Client: My target is a Bacteroides thiol-disulfide oxidoreductase: SNAKVTVGKSAPYFSLPNEKGEKLSRSAERFRNRYLLLNFWASWCDPQPEANAELKRLNKEYKKNKNFAMLGISLDIDREAWETAIKKDTLSWDQVCDFTGLSSETAKQYAILTLPTNILLSPTGKILARDIQGEALTGKLKELLKTE

My starting design is a 68-residue minibinder: MSKIKDPRKEIAAFILSYVEEREKKGDKEKPKIRILFRDKKGKRKQFEIEIGDSKDTYEKIEKFKKED

The two are predicted to dock like this:
Amino acid sequence: SNAKVTVGKSAPYFSLPNEKGEKLSRSAERFRNRYLLLNFWASWCDPQPEANAELKRLNKEYKKNKNFAMLGISLDIDREAWETAIKKDTLSWDQVCDFTGLSSETAKQYAILTLPTNILLSPTGKILARDIQGEALTGKLKELLKTE
Amino acid sequence: MSKIKDPRKEIAAFILSYVEEREKKGDKEKPKIRILFRDKKGKRKQFEIEIGDSKDTYEKIEKFKKED
Repeated sequence: SNAKVTVGKSAPYFSLPNEKGEKLSRSAERFRNRYLLLNFWASWCDPQPEANAELKRLNKEYKKNKNFAMLGISLDIDREAWETAIKKDTLSWDQVCDFTGLSSETAKQYAILTLPTNILLSPTGKILARDIQGEALTGKLKELLKTE
Repeated sequence: MSKIKDPRKEIAAFILSYVEEREKKGDKEKPKIRILFRDKKGKRKQFEIEIGDSKDTYEKIEKFKKED
């Protein structure tokens, strides 16, 4: 596939370990055929309580919606810092980190040069939005996840 | 008042690790990296750096670490 990662293109593959060492990919059952919000972050960047309040609200609002999932992809290089941040900030959705920082193959393939940032994927794995937050994110999810 | 740690040393280490990996691989790209963070007073700050000549890059990182 093309290394360029823009809206409308298929998202790059990833397979990254969670806290228990389980490798999670976009094809995992908990993500398959769902809109997937990828949150790229690190324990030392601006994931302050106020910045995380939006993600926690979305997690709570759409927790029972089988068409939506969230995944935190951390670019931390220190496991303890990562695990501490997850607990301290109550980041209770799926979280993965392979501790390679900006040298992460996933970060390179997704062209992640700003932290933190969000990428929204379609159920078929296409990129719907990059660097989306706030009302733009909330409004887009409301449109995409409404039931008929 | 907030009890926020100033993450400048962690951010610097993070960028240095990336710079060292690039040099080891001989990577010629000059990406611009932007990190949003909060300082010890809780104020939103931004560190933005174009990764280029190693000497210049290391100097900018060291300067960032010493900012108050």

What does the site look like?

Consultant: Every structure and outcome here reflects a computed view of the interface rather than a laboratory measurement. The binder's first helix sets Pro7, Glu10, Ile11 and Phe14 against target Trp44, with Phe14 and Tyr18 on target Leu102. In its first strand, Arg34 and Leu36 form backbone hydrogen bonds with target Leu113, Leu115 and Asp46. Binder Arg38 and Arg44 make salt bridges to that aspartate.

Client: Is the p.Glu10Gln/p.Ile35Val/p.Phe37Ile candidate worse at binding than the starting design?

Consultant: Yes, it is predicted to be worse, and no reliable pose emerges. Binder Ile35 lies against target Trp44 and Leu115, so the shorter valine may leave a gap, though the three effects can't be separated.

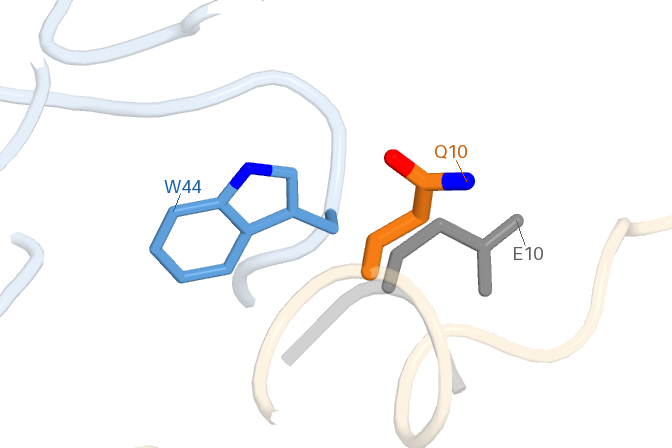
The p.Glu10Gln edit is overlaid on the starting pose, with the old side chain gray, the new one orange and target Trp44 blue. In every panel, a dashed line is a polar contact in that particular model; the text follows the consensus of the predictions, so the two can differ.

Client: Does p.Phe14Lys/p.Glu21Gln/p.Phe37Glu improve binding?

Consultant: No, it makes predicted binding worse and leaves the placement uncertain. Binder Phe14 sits among target Trp44, Leu75, Leu102 and Leu115, a nonpolar patch that probably suits a charged lysine poorly.

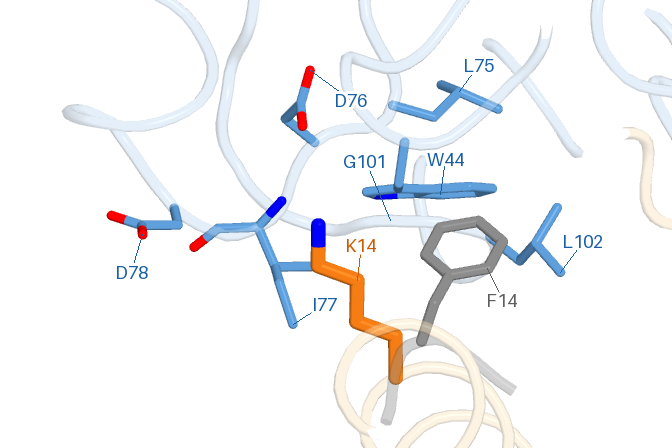
The p.Phe14Lys edit is overlaid on the starting pose near target Trp44, Leu75 and Leu102.

Client: How does p.Glu10Phe/p.Glu21Lys/p.Phe37Gln look for binding?

Consultant: Poor; modelled binding deteriorates, with no settled pose. Binder position 21 grazes target Ser103, and a lysine there might be repelled by nearby target Lys108.

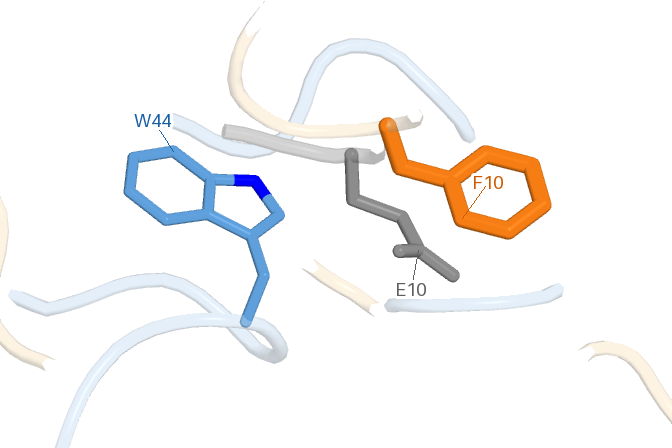
The p.Glu10Phe edit is overlaid on the starting pose beside target Trp44.

Client: Might p.Glu10Gln/p.Glu21Asp/p.Leu36Asn be expected to bind more poorly?

Consultant: No; it is expected to bind better and becomes the current lead, on which further edits build. Binder Asp21 gains a salt bridge to target Lys108, a plausible contributor. Gln10 still rests on target Trp44, while Asn36 keeps the backbone bonds but loses the packing against target Pro116.

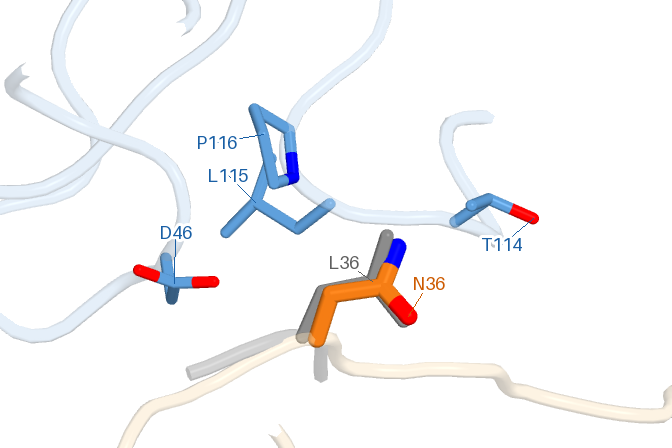
The p.Leu36Asn edit appears with target Asp46, Leu115 and Pro116.

Client: Is p.Pro31Val/p.Phe37Leu worse at binding than the current lead?

Consultant: No, it is predicted to be better, and both edits stay. Neither new strand residue makes much contact, so the benefit may come from a shift in pose. Binder Lys5 now pairs with target Asp78 and Tyr18 meets target Leu113, while Gln10 and Phe14 leave target Trp44.

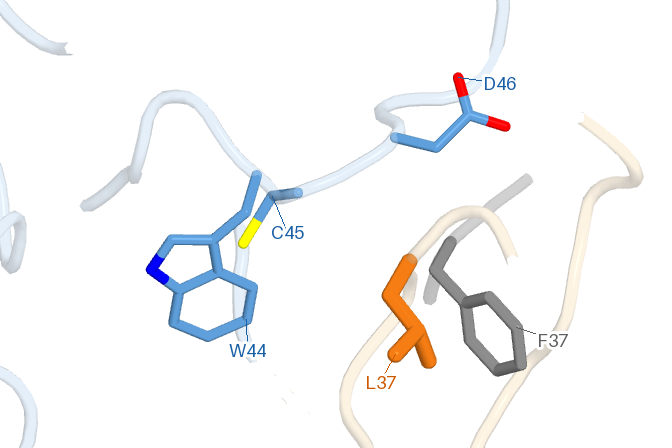
The p.Phe37Leu edit appears with target Trp44, Cys45 and Asp46.

Client: Does p.Tyr18Phe/p.Leu37Phe improve binding?

Consultant: No, computed binding is worse. Lacking its hydroxyl, the binder's ring at 18 moves from target Leu113 to Leu102, and Phe37 only brushes the surface. The pose shifts, restoring helix contacts with target Trp44 but breaking the salt bridge to target Asp78.

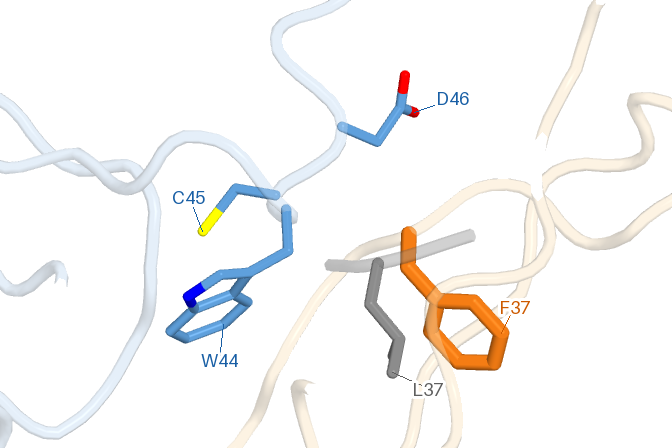
The p.Leu37Phe edit is shown beside target Trp44, Cys45 and Asp46.

Client: How does p.Lys32Met/p.Arg34Lys/p.Leu37Met look?

Consultant: Poor; predicted binding declines. Binder Lys34 preserves the backbone bonds, and both methionines hardly reach the target. In the altered pose, Pro7 comes off target Trp44 and Tyr18 off target Leu113, which may outweigh the packing regained by binder Gln10 and Phe14.

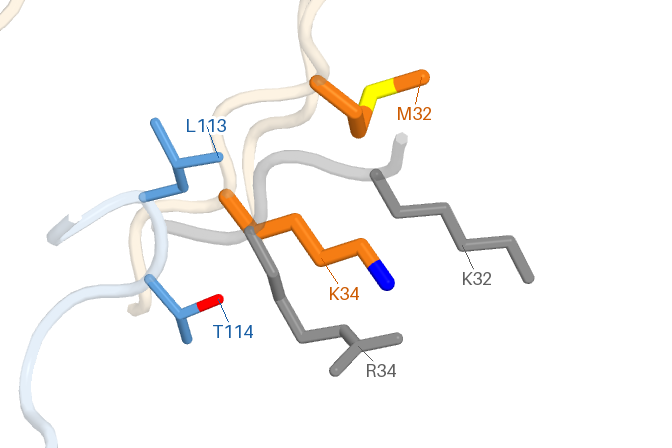
The p.Arg34Lys/p.Lys32Met edits appear with target Leu113 and Thr114.

Client: Might p.Lys3Leu/p.Ile4Trp/p.Leu37Arg bind more poorly?

Consultant: Yes, poorer binding is expected. Binder Lys3 leans on target Ile77 in the current lead, but neither new loop residue finds a lasting contact, and Arg37 merely skims target Asp46. The binder shifts and loses its salt bridge to target Asp78, though it gains one to target Glu50.

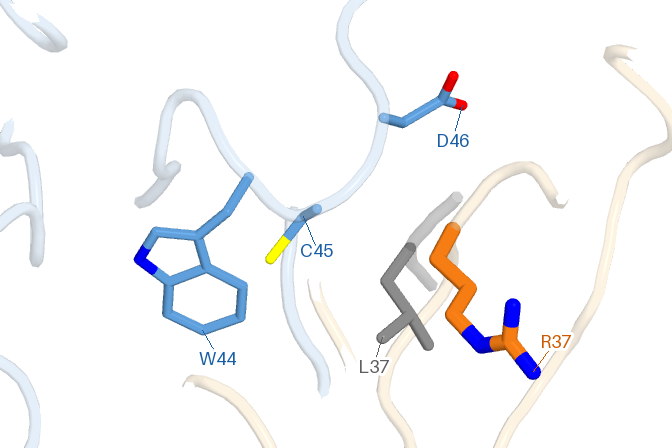
The p.Leu37Arg edit appears with target Trp44, Cys45 and Asp46.

Client: Is p.Pro7Ile/p.Asp21Trp/p.Ile33Arg worse than the current lead?

Consultant: Yes, predicted binding is far worse, with no dependable pose. Binder Asp21 has no stable contact in the current lead, but Pro7 rests on target Trp44 and Ile33 on target Leu113. Putting a charged arginine against that leucine is one likely cost.

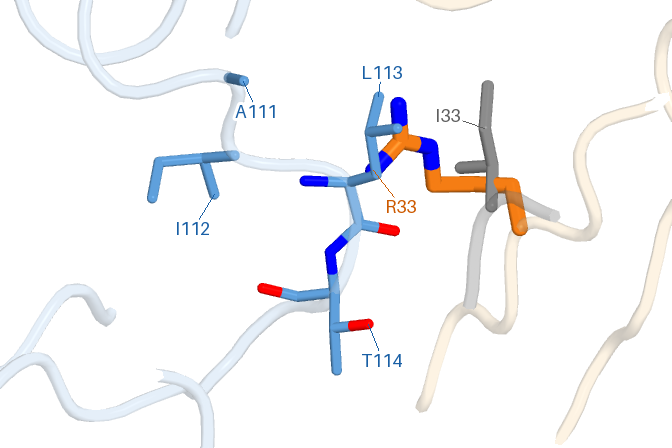
The p.Ile33Arg edit is overlaid on the earlier pose near target Ile112 and Leu113.

Client: Does p.Pro7Phe/p.Gln10Leu/p.Arg44Lys improve binding?

Consultant: No, modelled binding is much worse, and the placement is unresolved. All three binder positions have partners: Pro7 has target Trp44, Gln10 has target Ile77, and Arg44, on the second strand, has target Asp46 and Pro49. Phenylalanine may crowd the tryptophan, while lysine keeps arginine's charge without its broad hydrogen-bonding group.

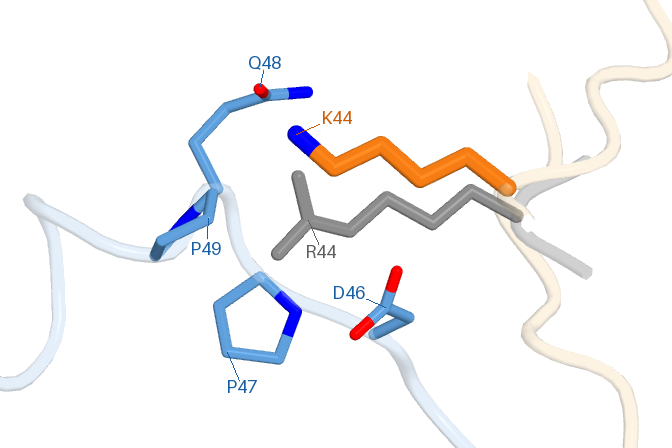
The p.Arg44Lys edit is overlaid on the earlier pose near target Asp46 and Pro49.

Client: How does p.Ile4Ala/p.Glu29Val/p.Ile33Val look for binding?

Consultant: Very poor; predicted binding falls sharply, without a credible pose. The binder's loop positions 4 and 29 touch the target only lightly, and valine trims just one carbon from the side chain facing target Leu113. Those contacts don't explain so large a drop.

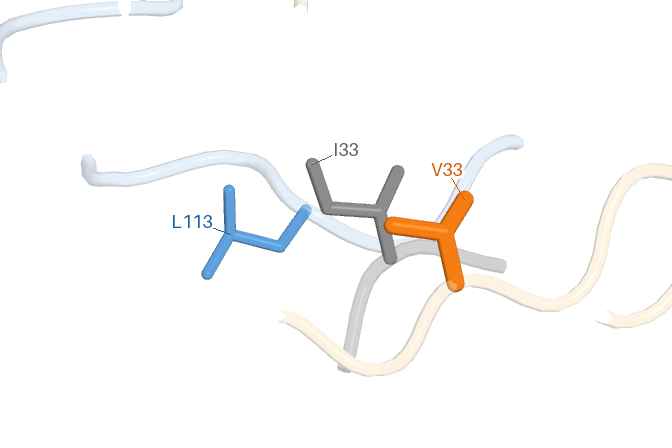
The p.Ile33Val edit is overlaid on the earlier pose beside target Leu113.

Client: Might p.Val31Ile/p.Arg34Ser be expected to bind more poorly?

Consultant: Yes, far poorer binding is expected, with no clear placement. Binder Val31 grazes target Leu113, while Arg34 bonds to the backbone of target Leu113 and Leu115. Serine could make those bonds too, but may support the strand less well.

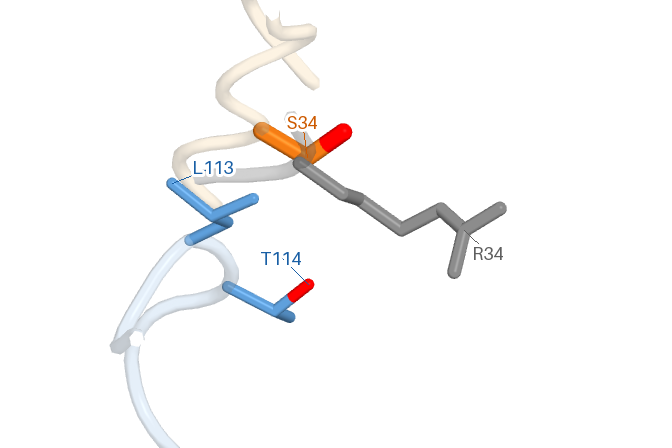
The p.Arg34Ser edit appears with target Leu113 and Thr114.

Client: Is p.Ile4Leu/p.Ser17Glu/p.Ile33Val worse than the current lead?

Consultant: No, it is predicted to bind better and takes over as the current lead. On the binder's helix, Ser17 has no regular partner, whereas the longer, acidic Glu17 hydrogen-bonds to target Ser103 and pairs with target Lys108. That probably helps, though it isn't isolated. Leu4 remains peripheral and Val33 still meets target Leu113, so that valine is tolerable here.

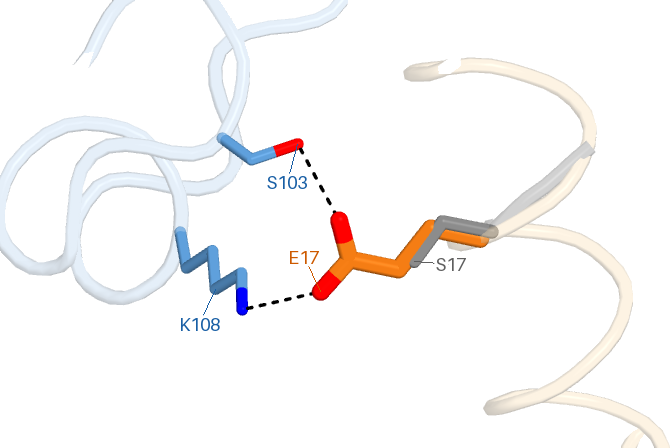
The p.Ser17Glu edit appears with target Ser103 and Lys108.

Client: Does p.Lys5Leu/p.Glu17His/p.Glu29Leu improve binding?

Consultant: No, computed binding is far worse, and no trustworthy pose remains. The edits remove the charges that pair with target Asp78 and Lys108, along with binder Glu29, now hydrogen-bonded to target Ser1. Losing these polar partners together plausibly explains it.

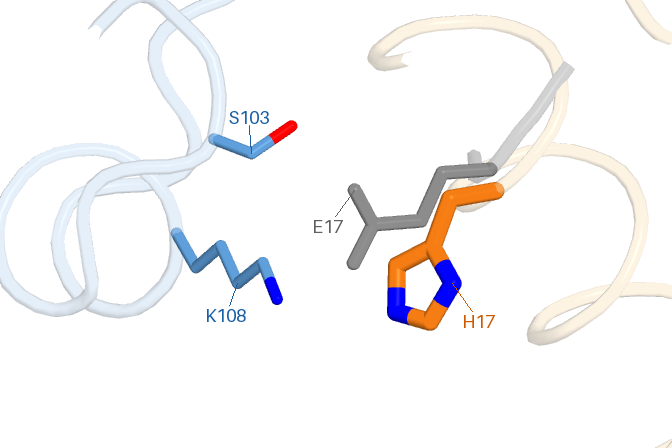
The p.Glu17His edit is overlaid on the earlier pose near target Ser103 and Lys108.

Client: How does p.Leu4Phe/p.Phe14Tyr look?

Consultant: Very poor; modelled binding deteriorates greatly despite added contacts. Binder Phe4 reaches target Trp44 and Ile77, and Tyr14 hydrogen-bonds to the backbone of target Ala107 and Ile112. However, Gln10 loses target Ile77, Glu17 loses target Ser103, and Ile35 loses target Trp44. The larger side chains may disturb the surrounding fit.

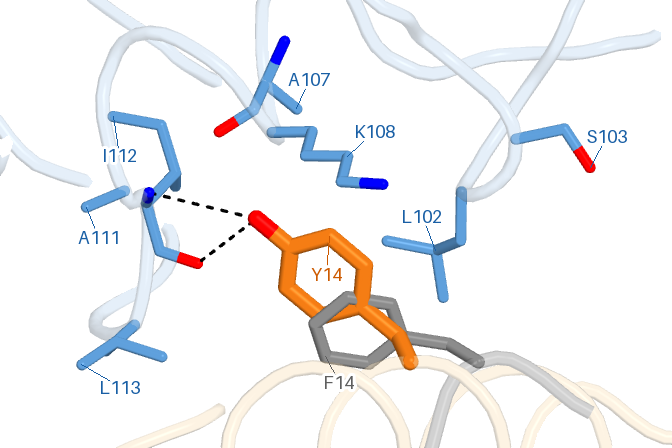
The p.Phe14Tyr edit appears with target Leu102, Ala107 and Ile112.

Client: Might p.Val33Ile/p.Asn36Lys/p.Leu37Phe bind more poorly?

Consultant: Yes, much poorer binding is expected. Binder Lys36 retains the backbone bonds, but position 33 loosens against target Leu113, as does 37 against target Trp44. Glu17 also loses its salt bridge to target Lys108. Strand pairing alone is apparently insufficient.

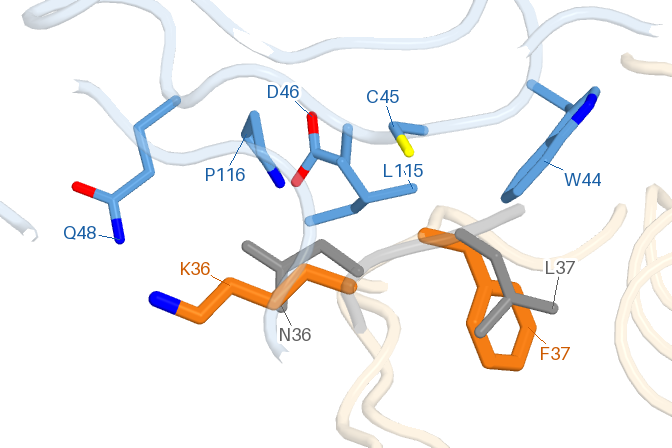
The p.Asn36Lys/p.Leu37Phe edits appear with target Trp44, Asp46 and Leu115.

Client: Is p.Asp27Asn/p.Asn36Ile worse than the current lead?

Consultant: Yes, predicted binding is far worse, with the pose in doubt. Binder Asp27, in a loop, bonds to the backbone of target Ser1, and Asn36 to that of target Asp46 and Leu115. Removing the charge might weaken the first link, or branched isoleucine might crowd the strand pairing.

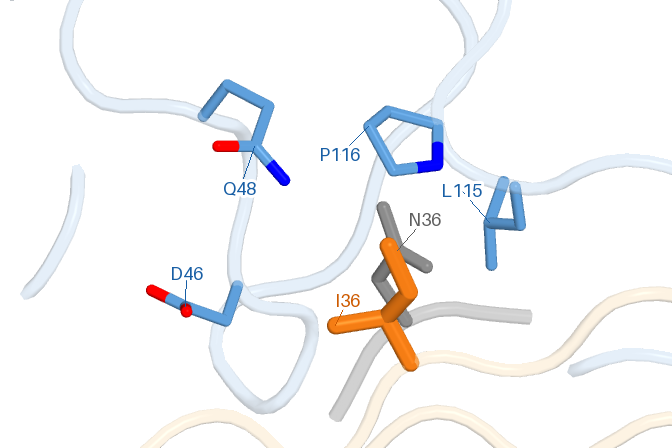
The p.Asn36Ile edit is overlaid on the earlier pose near target Asp46, Leu115 and Pro116.

Client: Does p.Leu4Gly/p.Lys5Arg/p.Ile11Val improve binding?

Consultant: No, it makes predicted binding much worse, leaving no convincing placement. Arginine keeps the charge facing target Asp78, but glycine may slacken that binder loop, and valine offers less surface to target Trp44.

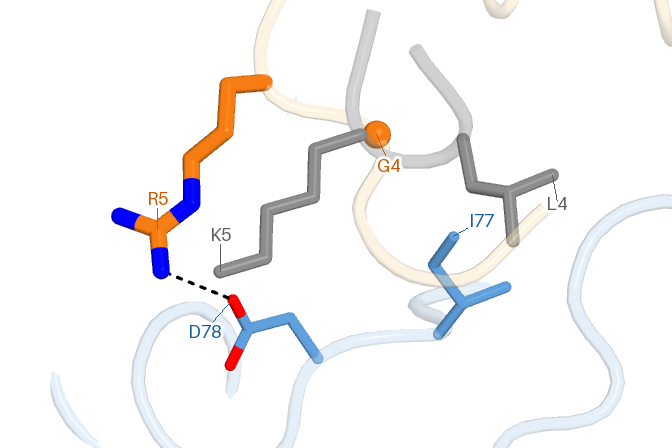
The p.Lys5Arg/p.Leu4Gly edits appear with target Ile77 and Asp78.

Client: How does p.Ile15Leu/p.Leu37Phe look for binding?

Consultant: Promising: predicted binding improves, and both edits are kept. Binder Phe37 packs against target Trp44, as the leucine does, while position 15 still has no consistent contact. That tryptophan gains packing and a hydrogen bond from binder Gln10, plus a backbone bond from Arg38, although Asn36 loses its bond to target Asp46. Phe37 also occurs in candidates that fare worse, so its value seems to depend on its neighbors.

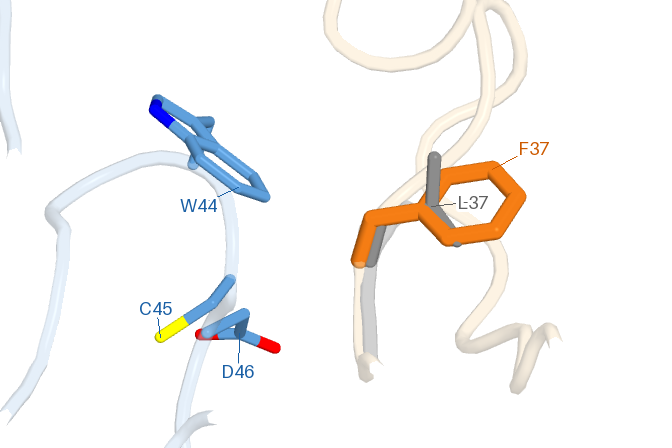
The p.Leu37Phe edit appears with target Trp44, Cys45 and Asp46.

Client: Which design comes out best overall?

Consultant: That candidate, which is predicted to bind far better than the start, with a confidently modelled interface: MSKLKDPRKQIAAFLLEYVEDREKKGDKEKVKVRINFRDKKGKRKQFEIEIGDSKDTYEKIEKFKKED

It carries p.Ile4Leu/p.Glu10Gln/p.Ile15Leu/p.Ser17Glu/p.Glu21Asp/p.Pro31Val/p.Ile33Val/p.Leu36Asn, with position 37 back at its original phenylalanine.

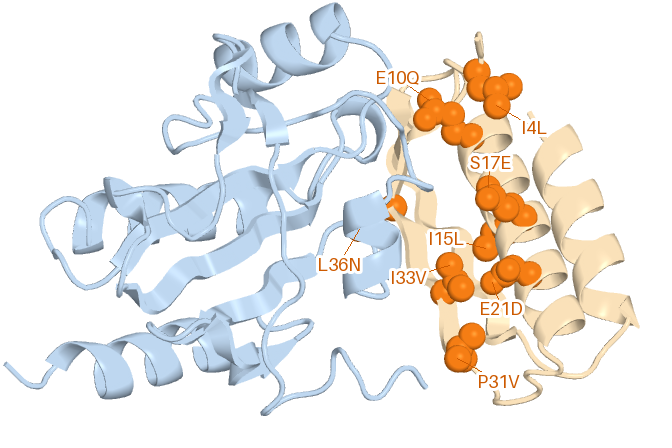
The whole final complex shows the target in pale blue, the binder in pale orange and side chains that differ from the start as orange spheres.

Client: What does this target want from a binder?

Consultant: The predictions favor nonpolar cover for target Trp44 from binder Pro7, Ile11, Ile35 and Phe37, with Gln10 adding a hydrogen bond. They also favor Phe14 on target Leu102, and Tyr18, Val31 and Val33 around target Leu113. The binder's strand is held by backbone bonds from Arg34, Asn36 and Arg38.

Around that core, they prefer complementary charges: Lys5 for target Asp78, Glu17 for target Lys108, Arg34 for target Asp131, and Arg38 and Arg44 for target Asp46.

They disfavor candidates that put charge at binder positions 14, 33 or 37, enlarge Pro7 or Phe14, shorten Ile11 or Ile35, or strip away the salt bridges. Because every candidate combines edits, these preferences are inferences, and each is best judged by how the whole interface responds.